# Nanobody design against a family 104 glycoside hydrolase

The target was a glycoside hydrolase family 104 protein from Synechococcaceae, or possibly one domain of it.

Target sequence: MSSAAANSTATYAITPQRRALLNTIRYAEGTWKQGPAGYRTLYGGGRFESLERHPEIVVVKRYTSAAAGAYQFLPTTWSEAASKLQLASFDPDNQDQAALYLVDRRGMLEHIDDQGLTREAMAVLAREWASFPTLAGRSAYGQPVKQADELQRFYSSNLKALADQA

The site combined helical residues, including P75 to E80, R105, R106, R127 and E128, with loop residues such as Y63 to A67, L74, W129 and Y141. The binder was a 119-residue nanobody, numbered sequentially along its chain.

Starting nanobody: QVQLVESGGGLVQAGGSLRLSCAASGITDSEDYMGWYRQAPGKERELVAGILSVGPFTYYADSVKGRFTISRDNAKNTVYLQMNSLKPEDTAVYYCAANRGGASPPFYWGQGTQVTVSS

Co-folded model of the target and the binder:
């Protein structure tokens, strides 16, 4: 159970900018307030225990989904990222890597490194995470979203706190 | 508006085969994902197989690897599940599912098609 066995050969460096981005995605997806338990969160707010693999548990609420983890990965989205990055488990470090892969495949990783979480970046990432607003301020998928300025304030505050710790 | 229509379910003897089809409308993006879930009576719905519209990525649950093959005809926006060497434990309602890219977009679901495998 010890995290001391985790290897740090990750594809993406976790810079303050990228950590702030990851935290903001968690905030938007509703897994931030649970702290570390957010990595064990099912769609609908329930919890799963094993991090050996994506739980693939279908939850039936107002909608039916198998999203899970801190970034609410769908099973097949997770499987693609894990295959591309050769991730062996669903542990928090691997979830962080997969989330950055999804940002990278949308062409926004370098943009965010350089310019932060702009409205344009959020609009592109709205295709990945239903809780992000488009430029029109709505969901790409007709789901509830947080306002762009709220997400930008969260990002900026989080980045400042991380940079002060450096 | 995404709509999914399944067909091809039915009754088959163990060891037999069936081919399920799922025709989709409102799915036009190369980033779209389609797949199959199943739900047996008294059990949770489970992922069976999935396919992305672009590239070679497919996914299979361990219980169906080597027996089921998923394929997609992008021109028809249709996904197929070829189910071979069927077992009684494959008996379930099979649901076509889709999402339009991404990590957390909503799933869209068909109404399901019954597959019954008799011994």
């Amino acid at each position: 159970m010890s995290s001391a066995a985790a290897n740090s050969t990750a594809t993406y460096a976790i810079t303050p900018q990228r950590r702030a981005l990851l935290n903001t995605i968690r905030y938007a997806e509703g897994t931030w307030k649970q702290g570390p338990a957010g990595y064990r969160t099912l769609y609908g707010g329930g919890r799963f225990e094993s991090l050996e693999r994506h739980p693939e548990i279908v939850v039936v609420k107002r909608y039916t989904s198998a999203a899970a983890g801190a970034y609410q990965f769908l099973p097949t989205t997770w499987s693609e990222a894990a295959s591309k990055l050769q991730l062996a488990s669903f542990d928090p470090d691997n979830q962080d890597q997969a989330a950055l892969y999804l940002v990278d495949r949308r062409g926004m990783l370098e943009h965010i490194d350089d310019q932060g979480l702009t409205r344009e970046a959020m609009a592109v990432l709205a295709r990945e995470w239903a809780s992000f607003p488009t430029l029109a301020g709505r969901s790409a998928y007709g789901q509830p979203v947080k306002q762009a300025d709220e997400l930008q304030r969260f990002y900026s505050s989080n980045l400042k706190a991380l940079a002060d710790q450096a | 508006q995404v709509q999914l229509v399944e067909s091809g379910g039915g009754l088959v003897q163990a060891g037999g085969s069936l081919r399920l089809s799922c025709a989709a409308s409102g799915i036009t993006d190369s980033e779209d994902y389609m797949g199959w879930y199943r739900q047996a009576p008294g059990k949770e719905r489970e992922l069976v197989a999935g396919i992305l519209s672009v590239g070679p990525f497919t996914y299979y649950a361990d219980s169906v690897k080597g027996r089921f093959t998923i394929s997609r005809d992008n021109a028809k926006n249709t996904v197929y599940l070829q189910m071979n060497s069927l077992k009684p434990e494959d008996t379930a309602v099979y649901y076509c599912a889709a999402n339009r890219g991404g990590a957390s977009p909503p799933f869209y679901w068909g109404q399901g098609t019954q597959v019954t495998v008799s011994s």

All structures and binding effects here were computed, not measured. Each trial was compared with the parent, the best design up to that point.

## Trial 1: L52E/F57I/G102F/F107N

L52E/F57I/G102F/F107N caused a large predicted loss. In the parent's CDR2, L52 and F57 lay against target E80. In CDR3, the G102 backbone hydrogen-bonded to target T77, and F107 rested on target S65 and L74. The mutant could not be placed reliably. An acid beside E80 may have been repelled, but no mutation was isolated.

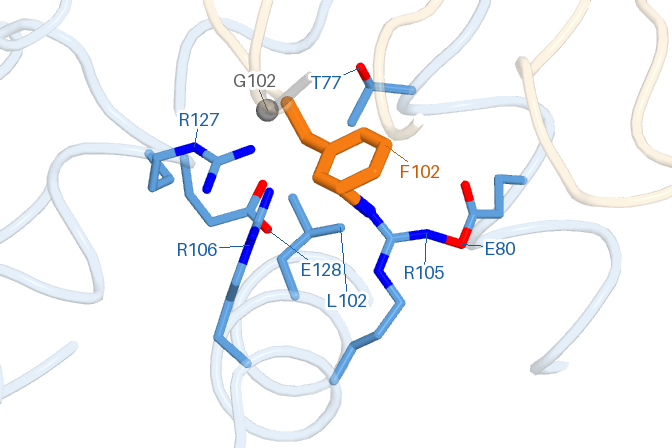
G102F near target T77, R105 and E128, with the old side chain gray, the new one orange and target residues blue. Throughout, dashed lines are the polar contacts of just the one model drawn; the discussion ignores those that don't recur across predictions.

## Trial 2: F57P/Y59F/G102S/F107L

F57P/Y59F/G102S/F107L came out behind in the prediction. Proline removed the binder ring that had covered target S79 and E80, while Y59F deleted the CDR2 hydroxyl available to bond with target E56. Both CDR3 mutations also altered contact residues. With no dependable model of the complex, the cause stayed open.

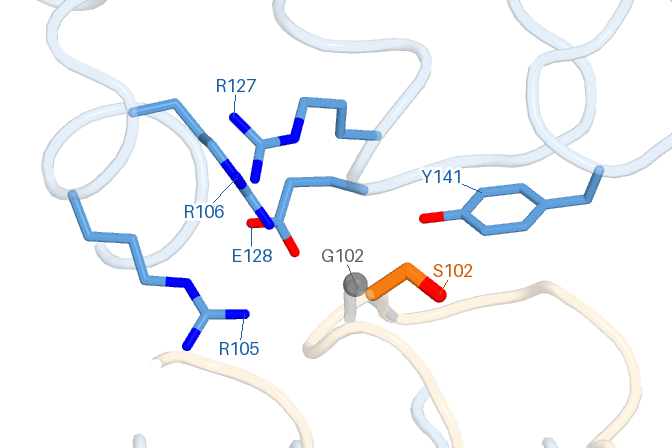
G102S with target R105, R106, R127 and E128.

## Trial 3: E31W/L52D/N99Y/A103V

Predicted affinity decreased sharply with E31W/L52D/N99Y/A103V. The parent's E31, in CDR1, formed salt bridges with target R106 and R127, and L52 touched target E80. In CDR3, N99 met target L74, and A103 nestled against target F73 and W129. The mutant's position was uncertain; lost charge pairing, repulsion and crowding were all plausible.

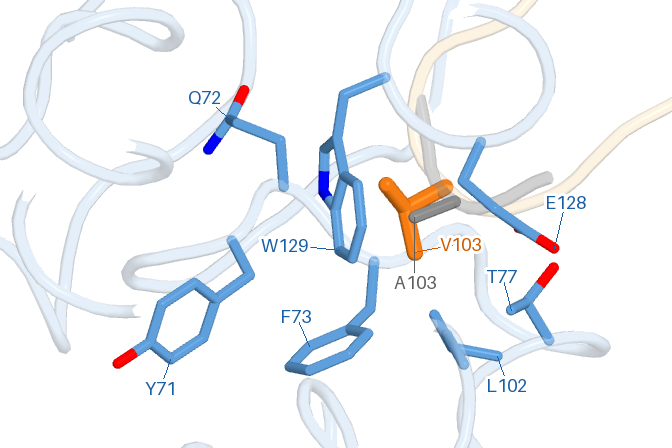
A103V among target F73, E128 and W129.

## Trial 4: L52E/A103G/P105V/P106Y

L52E/A103G/P105V/P106Y was a poorer predicted binder. It again put an acid near target E80, and it removed the binder's A103 methyl group and both CDR3 prolines, which had leaned on target Y141. No clear binding geometry emerged. The loop may have become too flexible, although the effects could not be separated.

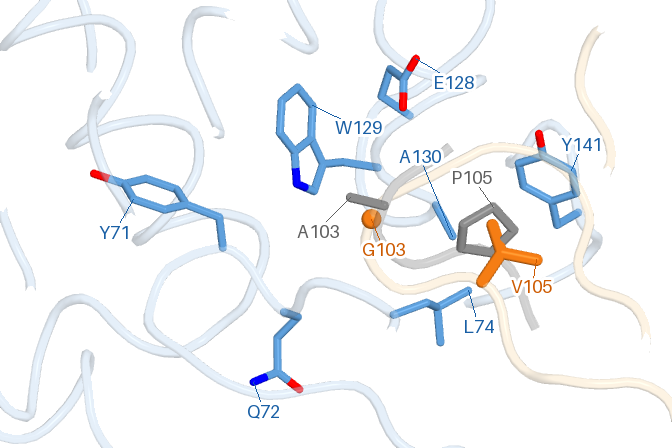
A103G and P105V with target L74, W129 and Y141.

## Trial 5: E31Q

E31Q alone brought a large predicted loss. Glutamine kept the size of the binder's glutamate but lacked the charge that had paired with target R106 and R127. The complex was no longer modelled with confidence, suggesting that the starting design depended on those salt bridges.

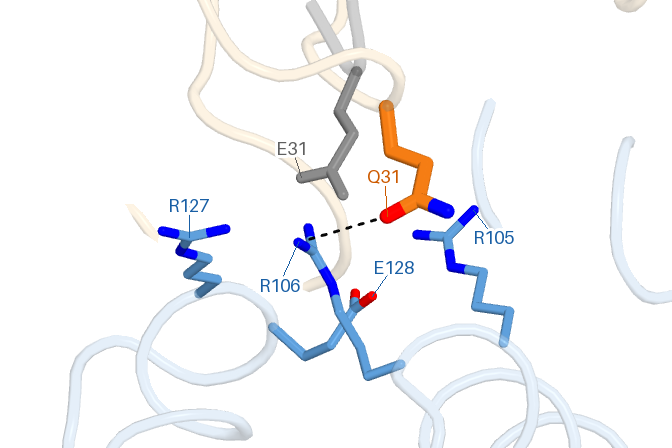
E31Q beside target R106 and R127.

## Trial 6: G102L

With G102L, predicted affinity decreased steeply. The binder's glycine had bonded to target T77 through its backbone, and the leucine variant found no reliable placement. Glycine fits tight spaces and unusual backbone angles, and either property could have mattered. The phenylalanine and serine tried here in combinations were consistent with that reading.

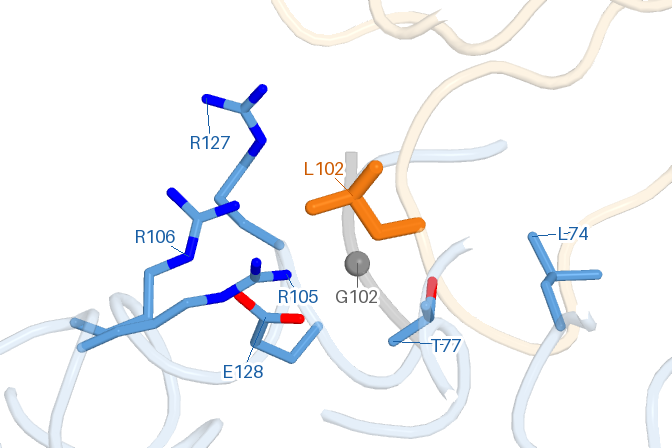
G102L near target T77, R105 and E128.

## Trial 7: R100E

R100E came out behind in the prediction. The parent's R100, in CDR3, only grazed target R127 and Y141, and the mutant's position was unresolved. An acid near a target arginine might have seemed helpful, so these contacts did not explain the loss.

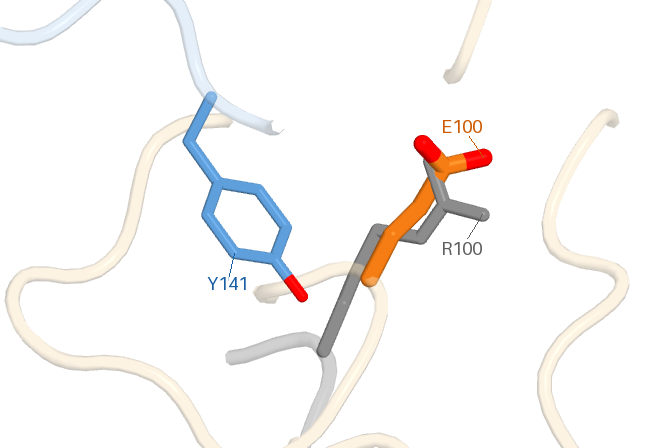
R100E with target Y141.

## Trial 8: Y59F/G102S/S104V/P106L

Y59F/G102S/S104V/P106L was a much poorer predicted binder. The parent's S104, in CDR3, hydrogen-bonded to target E29 and the backbone of A130, which a valine side chain could not do. The binder also lost its Y59 hydroxyl, the glycine by target T77 and a proline against target Y141 and Q143. No trustworthy complex was obtained, and no single cause stood out.

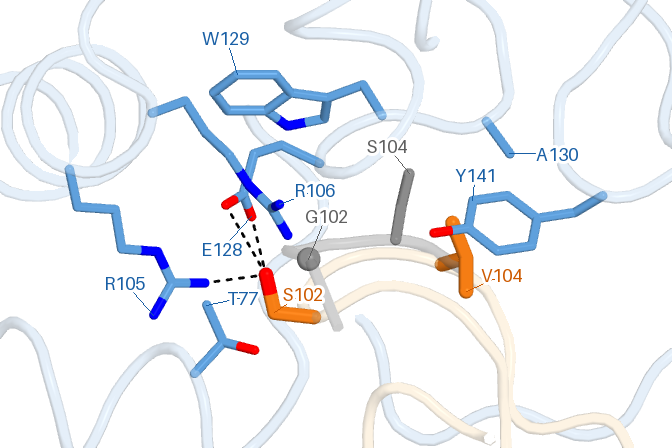
G102S and S104V with target T77, E128, A130 and Y141.

## Trial 9: Y108R

Y108R gave a predicted gain and became the parent. Neither tyrosine nor arginine at this CDR3 position made steady contact with the target. Elsewhere, binder Y33 came to rest against target E80, and binder P105 against target L74. The benefit was probably indirect, perhaps through a shift in how the loop sat.

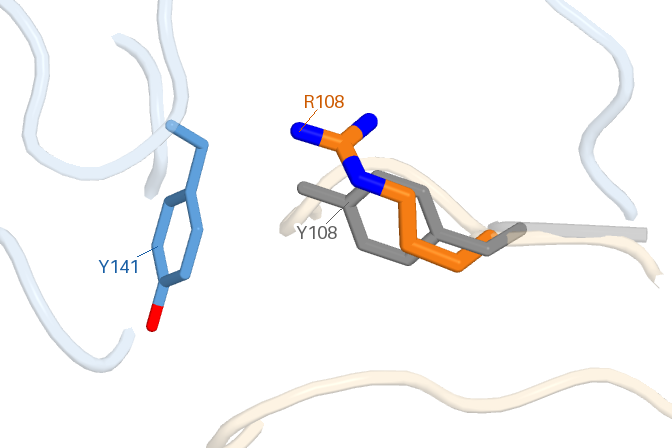
Y108R with target Y141.

## Trial 10: G101S

Predicted affinity decreased with G101S. The parent's G101, in CDR3, lightly brushed target T77, R105, R106, R127, E128 and Y141. Serine made firmer contact with E128, yet that brought no advantage. Even a small side chain may have disturbed the loop in these close surroundings.

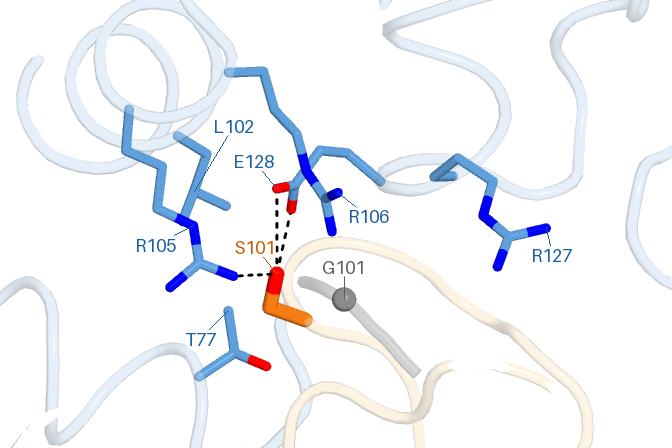
G101S near target T77, R127 and E128.

## Trial 11: G101D

G101D fell far behind in the prediction, and the parent kept its glycine. Target R105, R106 and R127 offered possible partners for the binder's new aspartate, but no convincing complex formed. Limited room, backbone strain or the nearby target E128 may have outweighed any attraction.

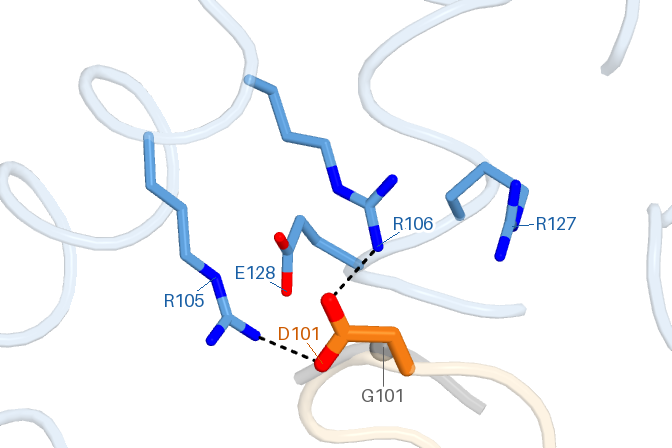
G101D among target R105, R106, R127 and E128.

## Trial 12: A103S

A103S produced a large predicted loss. The binder's alanine lay against target F73 and W129, while its backbone paired with those of target L74 and E128. The serine variant could not be positioned reliably. A hydroxyl was probably costly to bury against these aromatic residues. Together with the valine and glycine combinations, this suggested a close fit for a methyl group.

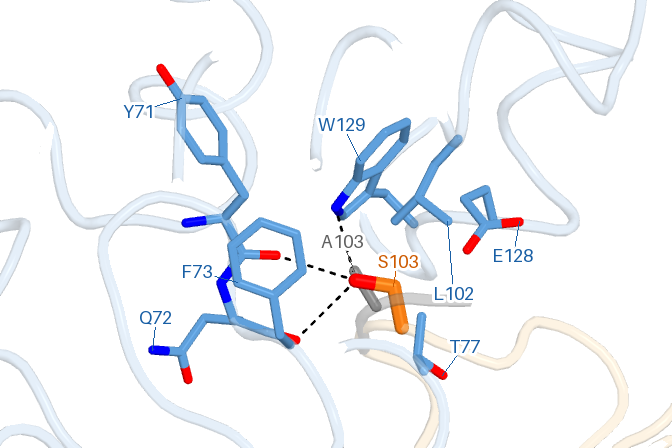
A103S among target F73, E128 and W129.

## Trial 13: G101F

G101F was a far poorer predicted binder. A bulky ring replaced the glycine that had skimmed target R127, E128 and Y141, leaving the binding geometry uncertain. Polar, acidic and aromatic replacements had all lost here, which pointed to a need for glycine itself.

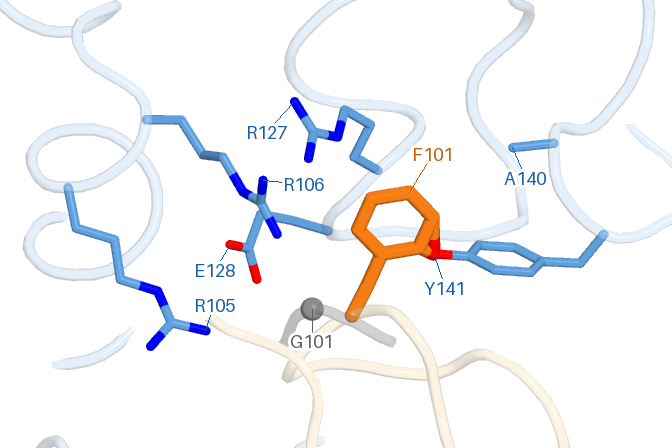
G101F near target R127, E128 and Y141.

## Trial 14: F107L

F107L led to a predicted loss. Leucine kept the binder's contact with target L74, and binder S104 gained one with target W129. However, the contacts that had appeared with Y108R, binder Y33 with target E80 and binder P105 with target L74, disappeared. Keeping a hydrophobic residue here was apparently not enough to preserve the wider fit.

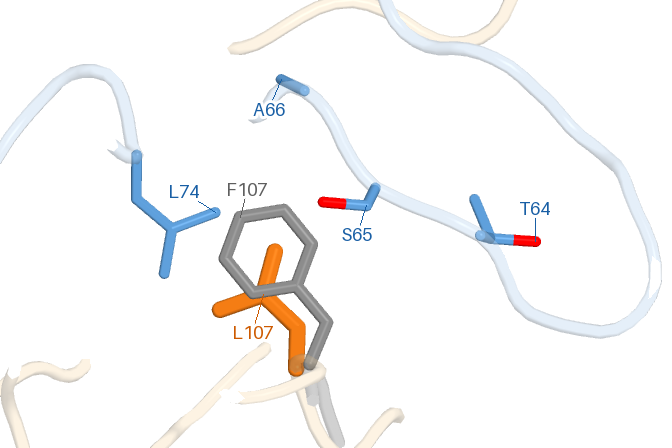
F107L beside target S65, A66 and L74.

## Trial 15: F57Y

Predicted affinity decreased greatly with F57Y. The parent's F57 lay along a target helix at S79, E80 and S83, and the tyrosine variant had no dependable placement. The added hydroxyl may have lacked room or a bonding partner, but the contacts did not settle this.

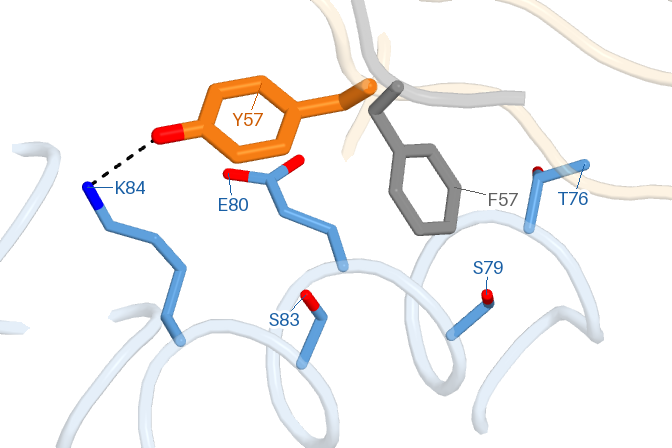
F57Y beside target S79, E80 and S83.

## Trial 16: F107Q

F107Q came out ahead in the prediction and was carried forward with Y108R. Like phenylalanine, the binder's glutamine lay against target L74, but it also hydrogen-bonded to the backbone of target A66. Its methylene groups and polar tip plausibly served both needs, whereas leucine could offer only nonpolar contact. The shorter asparagine had been tried only in a combination.

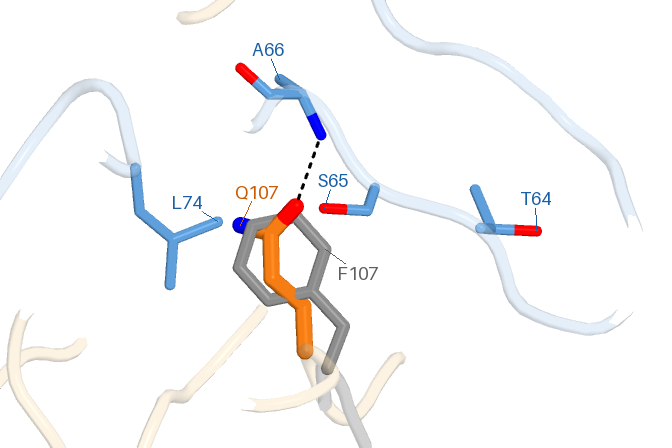
F107Q beside target S65, A66 and L74.

## Trial 17: P106K

P106K caused a large predicted loss. The binder's proline had touched target Y63 and Y141; lysine touched Y63 and Q143. Elsewhere, binder D32 lost its salt bridge with target R106, binder S104 its backbone bond with target Q72, and binder P105 its contact with target Y141. Removing the proline seemed to unsettle this parent's interface well beyond one position.

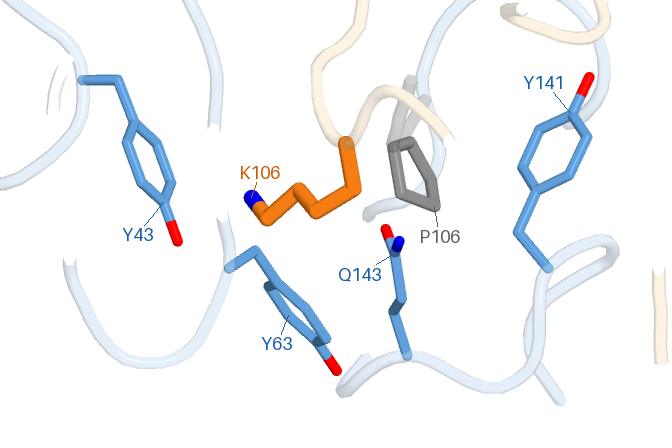
P106K with target Y63, Y141 and Q143.

## Trial 18: Y33E/G55S/R100P/P106K

Predicted affinity increased with Y33E/G55S/R100P/P106K, and all four mutations were kept. In CDR1, Y33 had hydrogen-bonded to target E80 and R105. E33 instead bonded to target T77 and the T76 backbone, lying against L74 and T76. In CDR2, G55 had made no steady contact, whereas S55 hydrogen-bonded to target E80.

Binder P100 kept the contact with target Y141. It gave up R100's backbone bond to target R127, but also removed a positive charge close to that arginine. Binder K106 again traded target Y141 for Q143, now adding a backbone hydrogen bond there.

The surrounding contacts shifted too. Binder L52 and F57 gained target T76, and V54 reached target R105. Binder L47 left target T76, F57 left target S83, and G101 lost its backbone bond to target Y141. No mutation could be credited individually. Since P106K alone had lost heavily, its effect appeared to depend on its companions; perhaps the new proline restored loop rigidity.

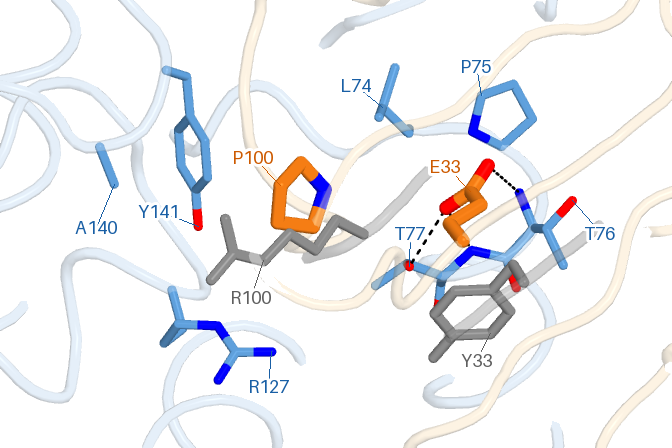
Y33E and R100P with target L74, T76, T77, R127 and Y141.

## What this target wants from a binder

The best design carried Y33E/G55S/R100P/P106K/F107Q/Y108R. It was a far better predicted binder than the start, with a confidently modelled interface.

Final nanobody: QVQLVESGGGLVQAGGSLRLSCAASGITDSEDEMGWYRQAPGKERELVAGILSVSPFTYYADSVKGRFTISRDNAKNTVYLQMNSLKPEDTAVYYCAANPGGASPKQRWGQGTQVTVSS

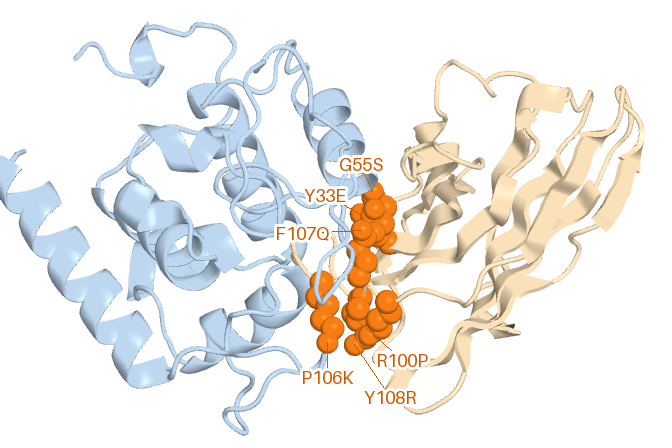
The final complex, with the target pale blue, the binder pale orange and side chains that differ from the start as orange spheres.

The predictions favored a compact G101, G102 and A103 segment in CDR3. Its backbone bonded to target L74, T77 and R127 to W129, and the alanine fitted against target F73 and W129. At binder position 107, they favored glutamine, which both touched target L74 and reached the A66 backbone. Arginine was preferred to tyrosine at binder position 108, without steady target contact.

Along the target helix from T76 to E80, the favored design placed nonpolar L52 and F57 beside hydrogen-bonding E33 and S55. E33, S55, P100 and K106 were supported only as a set. Acidic CDR1 residues suited the target's arginines: E31 mattered at the start, while D32 made the salt bridge to target R106 in the final model. Binder Y59 bonded to target E56, and framework Y37, R45, L47 and W109 extended the interface over target V58, P75 and T64.

The predictions argued against adding side chains at binder positions 101 and 102, adding hydroxyls at 57 or 103, and neutralizing E31. They also disfavored glutamate at 100, leucine at 107, and lysine at 106 without its accompanying mutations.